Substitutions in a minibinder against the methyltransferase RsmD

The target was the 16S rRNA (guanine(966)-N(2))-methyltransferase RsmD from Actinomycetota, possibly a single domain of it: MRIVAGSAKGTRLAPVPAGTRPMSDRAREGLFSSLGEEVEEARVLDLFAGTGAIGIEALSRGAAGALFVDPAPAAVKTIGENLRRTKLTARGTVRRVEAMRAVREGRGPFDLVLLDPPYRLEQAHLEALLQEIAGQGVVSPGGRVVLSRSTRTYMPVIPLNWQLERRLSYGDSIVFVFRIP

The starting design was a helical minibinder of 69 residues: SINIAFIAMQLRLQLARDTEDARNKVRAFLEGVPLEELEMLAEELRGKGERGRKALEAVEEELRRKRAQ

Computed backbone of the complex, before any changes:
Amino acid sequence: MRIVAGSAKGTRLAPVPAGTRPMSDRAREGLFSSLGEEVEEARVLDLFAGTGAIGIEALSRGAAGALFVDPAPAAVKTIGENLRRTKLTARGTVRRVEAMRAVREGRGPFDLVLLDPPYRLEQAHLEALLQEIAGQGVVSPGGRVVLSRSTRTYMPVIPLNWQLERRLSYGDSIVFVFRIP
Amino acid sequence: SINIAFIAMQLRLQLARDTEDARNKVRAFLEGVPLEELEMLAEELRGKGERGRKALEAVEEELRRKRAQ
């Protein structure tokens, strides 16, 4: 797994921890090509950060800063290592907390919120998290939420005022990009 | 468009919950939808048969309100 473009292009990331399923290099490339210039100077929130690859790709492409959230100690360690490998440590902050707690802490607003939750995450839990993001002002008006799902899992109820801007398919993954009014 | 089909599916998912809260959220959302888009939603939902019935009823109710104004 490696960074696809930007200042850290071609940097290999640390080995993926057991039980982590990162977005593929191809899916990350497609997502960020679709986002284009929206990434420049963005404030990024990566809520199920895992290896940090998605948020680090944003930083490499010119995002102003990223908050990486994952409750797993192994993920936090891996994100830190990957920030060091890519020389982006100064632009990244890592929090070892659950995504819901991070949302409720009110560190926003963000321009780009990334969700690549485990496919097994309970539907009610994911739906509650999406509603909390909408209700807490986590995303600046005109900002974006990215949700990655399997083609074989449930479609969650989305806050109705989120505008589907893109639906991108990469193998068994579907990536939704919502624009927030 | 892709937004109309997506919104129609989301209305169906919300109303399948069959709760007062879900109905209120849908009604509040539809009040802000322009007449032309409500008409597109109704057409999309008519194509879904029984799965689309509750959502179609909600959209048609709002269409009636807007047309009476």

The site on the target comprised a loop from M155 to L160, strand residues including L164, F176 and F178, and a helix bearing E127. The binder met it mainly with helix 1. Binder F6 lay against target M155, L164, F176 and F178, and binder M9 against M155. Binder Q10 hydrogen-bonded to the backbone of target P156 and I158, Q14 rested on target V157 and L160, and R17 formed a salt bridge with target E127. From helix 2, binder F29 also reached L160.

All structures and effects described here came from computation, and none was measured by experiment. Each mutant was compared with the parent, meaning the best design up to that point. All substitutions were in the binder.

Mutant 1. R51→E left predicted binding essentially unchanged. Position 51, in helix 4, made no lasting contact with the target as either arginine or glutamate, which probably explains why reversing its charge mattered so little. The starting design remained the parent.

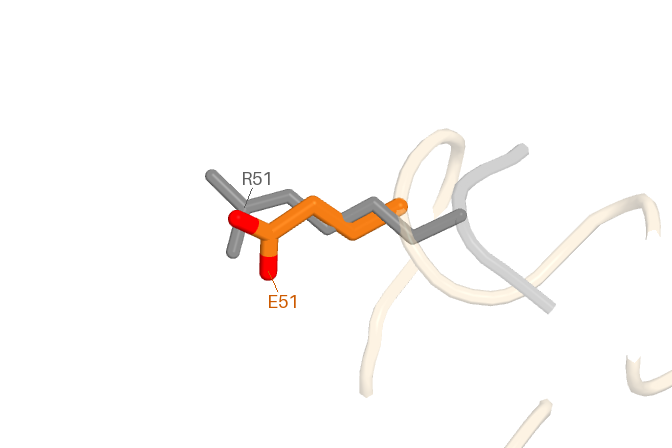
R51→E, with no target residue near enough to draw; in the close-ups the old side chain is gray, the new one orange and target residues blue. The close-ups each come from a single predicted structure, whose polar contacts are dashed; only those that persist from model to model count as bonds in the text.

Mutant 2. N3→L/L13→F scored far below the parent and was dropped. In helix 1, N3 had only grazed target L164, and L13 had lightly touched target M155, P156 and V157. The mutant could not be placed on the target with confidence. A rigid aromatic ring may have fitted poorly beside the loop, but the two substitutions could not be judged separately.

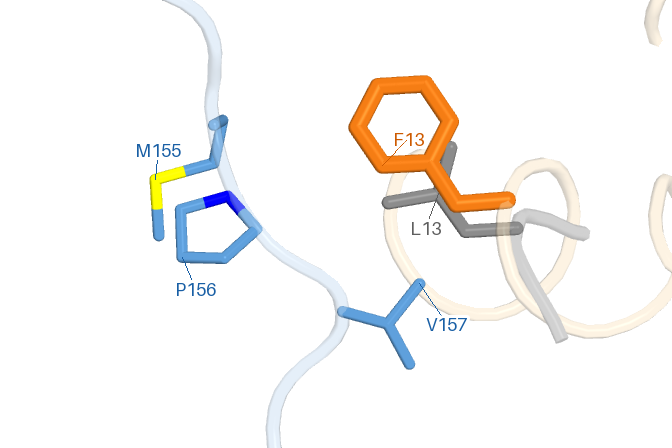
L13→F beside target M155, P156 and V157.

Mutant 3. I2→E/Q14→Y improved predicted binding and became the parent. I2 had made only marginal contact with target L164 and R167, whereas the negatively charged E2 formed a salt bridge with R167. Y14 kept the glutamine's contacts with target V157 and L160, added packing on I158, and hydrogen-bonded to both target Q131 and the I158 backbone. Binder R17 also settled against V157. Tyrosine plausibly suited this spot by offering a broad ring to the nonpolar loop along with a polar hydroxyl, although this comparison did not apportion the gain between the two substitutions.

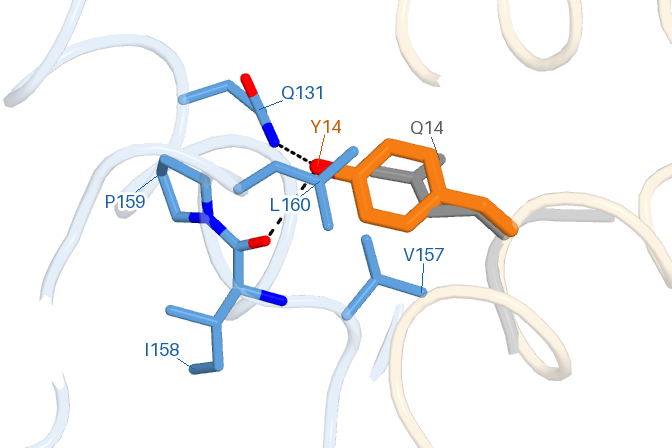
Q14→Y among target Q131, V157, I158, P159 and L160.

Mutant 4. For A22→G the predicted effect was positive, and the glycine was carried forward. Neither residue at this position in helix 2 had a stable contact with the target, so the contacts did not explain the gain.

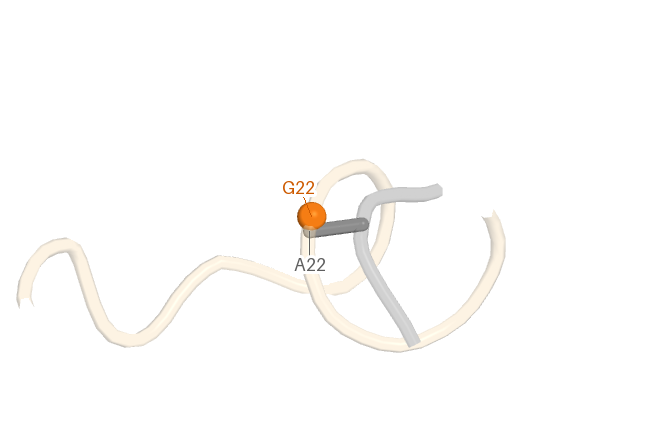
A22→G, with no target residue close enough to be shown.

Mutant 5. N3→E/E37→K/R51→E was superior by the score, and all three substitutions passed into the new parent. Position 3 gave up its faint contact with target L164, while positions 37 (helix 3) and 51 (helix 4) had no persistent target contact before or after. No new interaction accounted for the result. R51→E alone had been neutral in the starting design, which hinted that the other two mattered more, but neither was isolated.

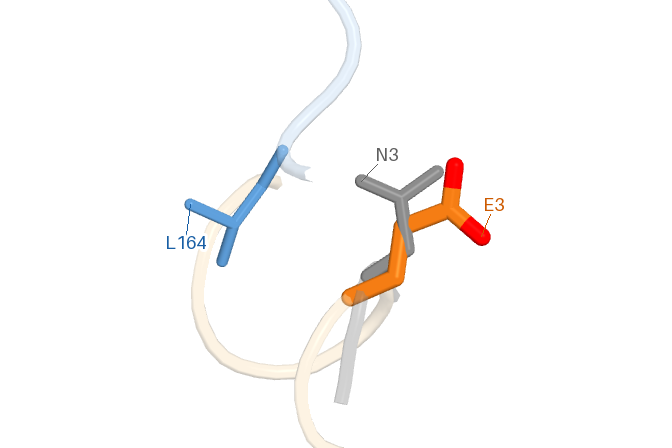
N3→E near target L164.

Mutant 6. V26→P was expected to hurt binding severely and was not kept. The valine in helix 2 had just brushed target L160, and the proline made no stable contact. Larger losses appeared at binder Y14, which gave up both hydrogen bonds and its packing on target I158. Proline lacks the backbone NH needed within a helix, so it may have distorted helix 2 and shifted the way helix 1 met the target.

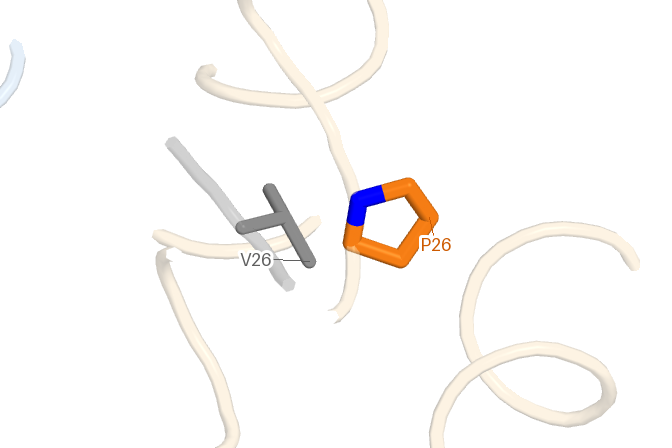
V26→P, with the old binder laid onto the new pose and no target residue near enough to draw.

Mutant 7. With E2→D/Q10→E, predicted binding was sharply reduced, and the parent stood. No reliable binding pose emerged. E2 had lain against target R167 in a salt bridge, and aspartate retained the charge with less reach. Q10 had packed on target V157 and I158 while hydrogen-bonding to the backbone of P156 and I158. Glutamate has nearly the same shape, but it cannot donate a hydrogen bond to a backbone carbonyl and is costly to bury. That seemed the likelier cause, though neither substitution was tried alone.

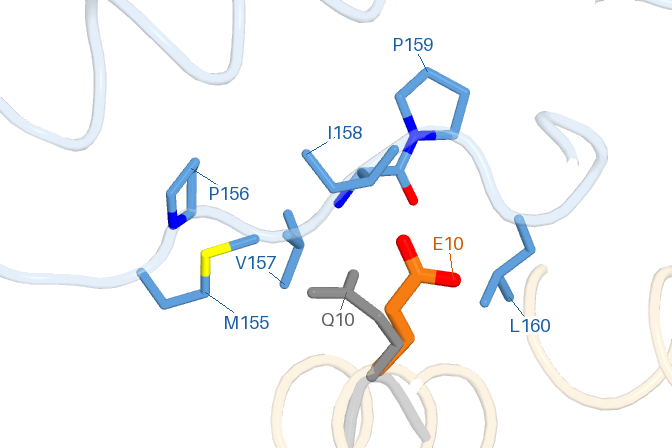
Q10→E beside the target loop from M155 to L160, with the mutant laid onto the earlier design's pose.

Mutant 8. E2→D/L11→Q/Y14→E was far inferior by the score and was set aside. The model gave no dependable placement for it. In the parent, E2 had paired with target R167, L11 had grazed target L160, and Y14 had covered V157, I158 and L160 while making two hydrogen bonds. Exchanging that ring for a charge next to nonpolar side chains was a plausible liability, but the shorter acid at position 2 and the more polar residue at 11 could also have contributed.

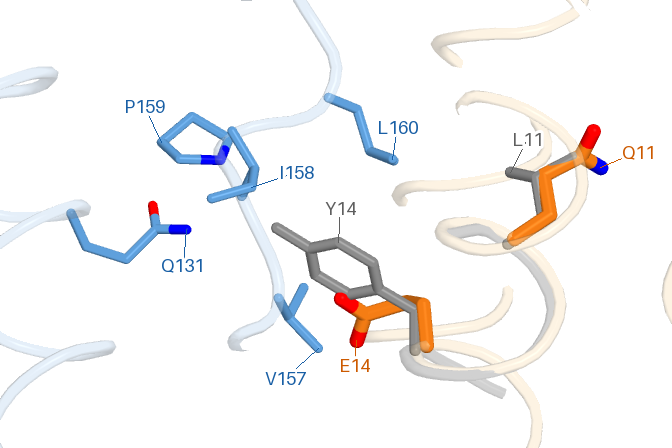
Y14→E and L11→Q with target Q131, V157, I158, P159 and L160.

Mutant 9. R17→N scored below the parent and was not adopted. Arginine had formed the salt bridge with target E127 and rested on V157, and asparagine held neither contact. Being short and neutral, it presumably could neither span the gap nor complement the acid.

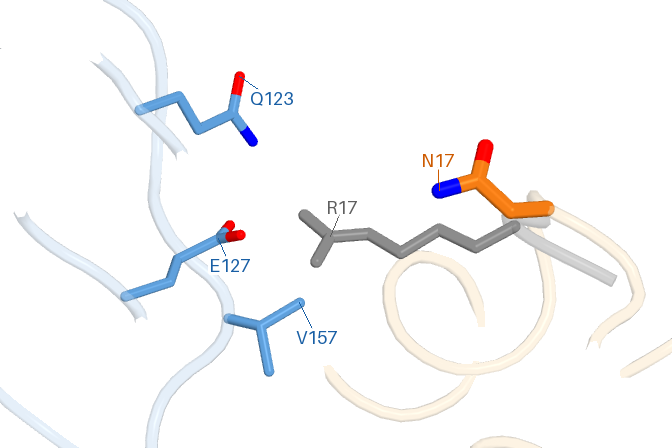
R17→N with target Q123, E127 and V157.

Mutant 10. The predicted effect of F6→Y/F29→L was strongly negative, so the parent was retained. F6 had occupied the hydrophobic patch of target M155, L164, F176 and F178, and F29 had packed on L160. The mutant's position on the target was uncertain. The added hydroxyl at 6 may have lacked room or a polar partner, and leucine at 29 offered less surface than a ring; either could have been responsible.

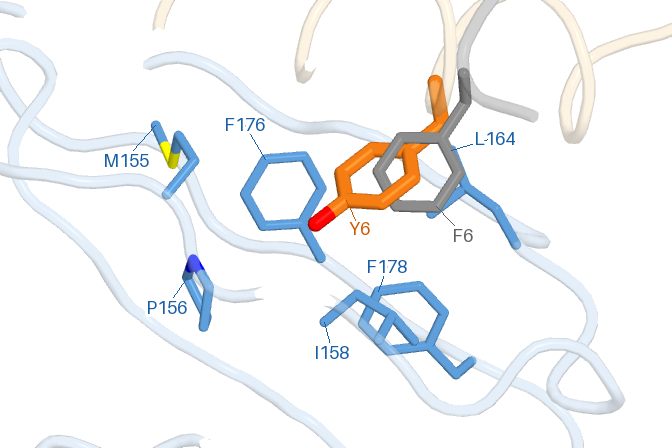
F6→Y among target M155, P156, I158, L164, F176 and F178.

Mutant 11. F6→K/L13→V fell far below the parent in score and was discarded. No well-defined complex was predicted. Lysine put a charge where F6 had met four nonpolar target residues, and valine shortened the side chain at 13, which in this parent packed on target M155. Both were reasonable suspects, and their shares remained unknown.

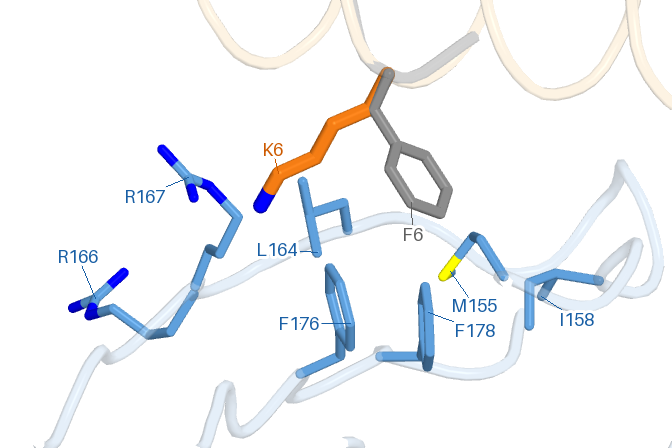
F6→K with target M155, I158, L164, R166, R167, F176 and F178, with the mutant laid onto the earlier design's pose.

Mutant 12. Q10→E/L11→F/Y14→F greatly reduced predicted binding, and none of the three was kept. The mutant had no trustworthy pose. It lacked the Q10 amide that had bonded to the target loop backbone and the Y14 hydroxyl, the only group on that side chain able to form conventional hydrogen bonds. It also added bulk at 11, where leucine had skimmed target L160. Q10→E was shared with mutant 7, which strengthened the suspicion against it without proving it.

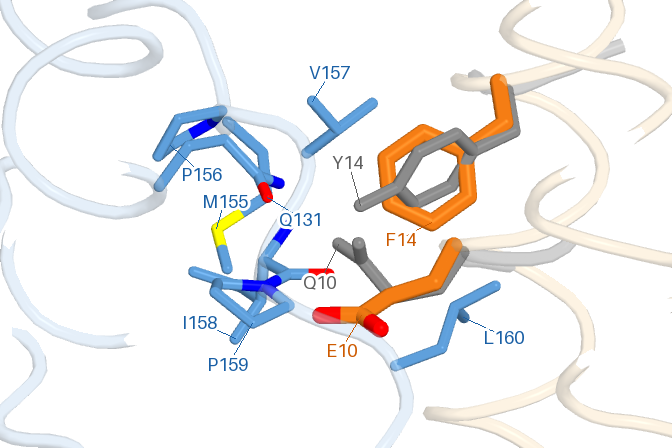
Y14→F and Q10→E with target Q131 and the loop from M155 to L160, with the mutant laid onto the earlier design's pose.

Mutant 13. L13→I had a large negative predicted effect, and leucine stayed. The leucine had packed on target M155, but isoleucine lay against V157 instead, and binder Y14 lost its packing on I158. Because the two residues are isomers, shape was the likely issue: isoleucine branches nearer the backbone and may have changed how the helix sat on the loop. A need for leucine's shape was also consistent with the phenylalanine and valine mutants, although those carried other substitutions.

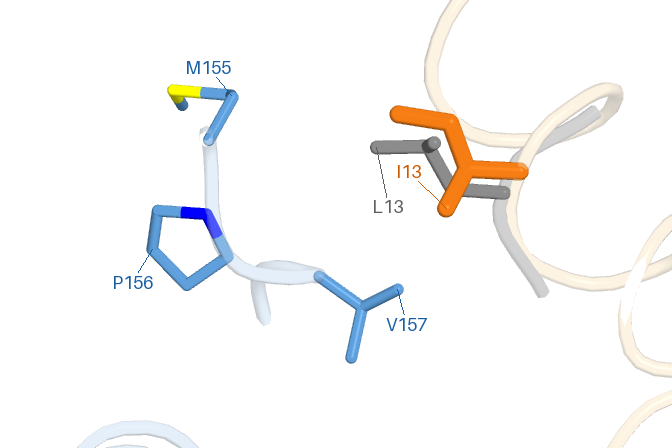
L13→I next to target M155, P156 and V157.

Mutant 14. Y14→Q, a return to the starting residue, was inferior by the score and was not carried forward. The hydrogen bonds to target Q131 and the I158 backbone disappeared, as did the packing on I158 and L160, leaving only a glancing contact with V157. Binder L13 also came away from target M155, and R17 from V157. This single substitution showed that the tyrosine contributed in its own right, perhaps partly by steadying its neighbors.

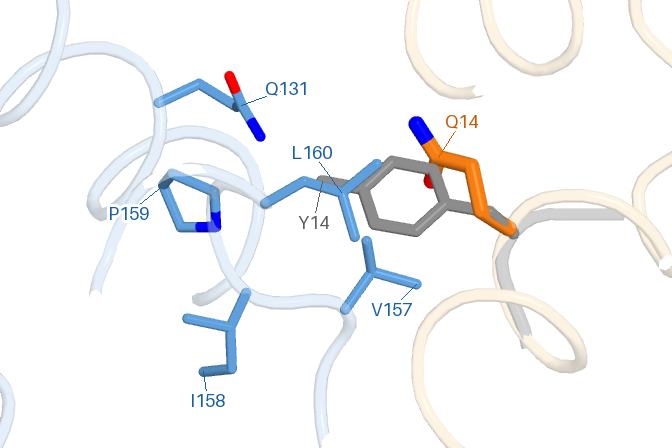
Y14→Q with target Q131, V157, I158, P159 and L160.

Mutant 15. L13→E/Y14→Q was expected to hurt binding greatly, and the parent was kept. The packing of L13 on target M155 and the Y14 network were both lost, and each new residue merely skimmed V157. The drop was larger than for Y14→Q alone, suggesting an additional cost for placing a carboxylate against the nonpolar loop.

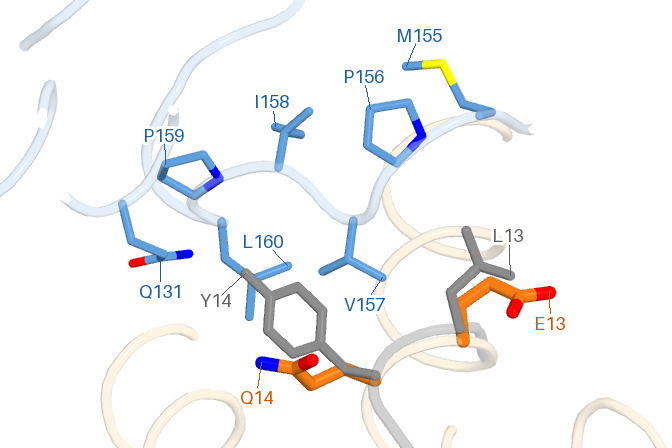
Y14→Q and L13→E with target Q131 and the loop from M155 to L160.

Mutant 16. R17→K/F29→Y scored about level with the parent and did not replace it. Lysine preserved the salt bridge with target E127 and the packing on V157, and tyrosine still lay on L160. Together with mutant 9, this suggested that position 17 needed length and positive charge more than arginine specifically.

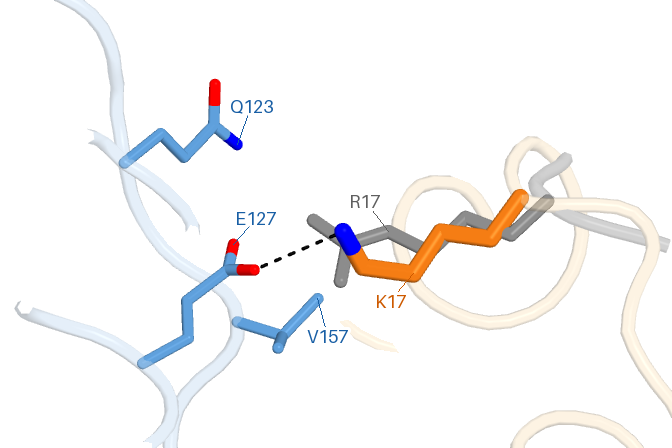
R17→K with target Q123, E127 and V157.

The best design overall was mutant 5, which carried I2→E/N3→E/Q14→Y/A22→G/E37→K/R51→E. It scored far above the starting design, and its interface was predicted with confidence.

Its sequence was: SEEIAFIAMQLRLYLARDTEDGRNKVRAFLEGVPLEKLEMLAEELRGKGEEGRKALEAVEEELRRKRAQ

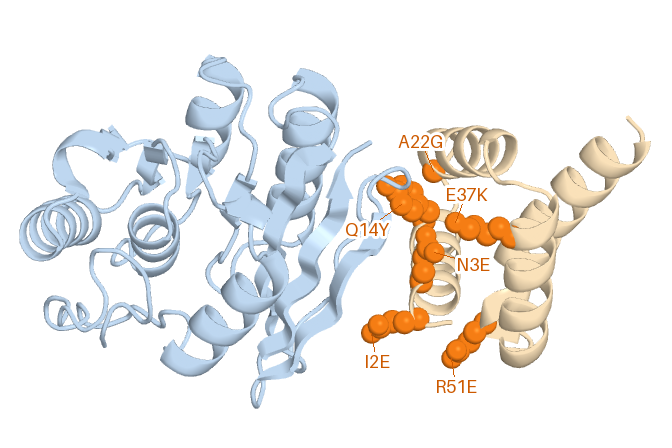
The whole final complex, with the target in pale blue, the binder in pale orange and the side chains that differ from the start as orange spheres.

The predictions favored a binder whose first helix presented a nonpolar center with a charged residue at each end. In the center, F6 covered target M155, L164, F176 and F178, while M9 and L13 packed on M155. The neutral amide of Q10 bonded to the loop backbone, and Y14 combined packing on the loop with hydrogen bonds to target Q131 and I158. At the ends, glutamate at 2 paired with target R167, and arginine or lysine at 17 with target E127. An aromatic residue at 29 added contact with target L160. The evidence from single substitutions was clearest for leucine at 13, tyrosine at 14 and a long basic side chain at 17.

The predictions disfavored even the conservative isoleucine at 13, glutamine at 14, a short neutral residue at 17 and proline at 26. They also argued against charges at 6, 10, 13 or 14, tyrosine at 6 and aspartate at 2, though these were seen only in combination with other substitutions. Glycine at 22 and the set of E3, K37 and E51 were favored for reasons the contacts did not reveal.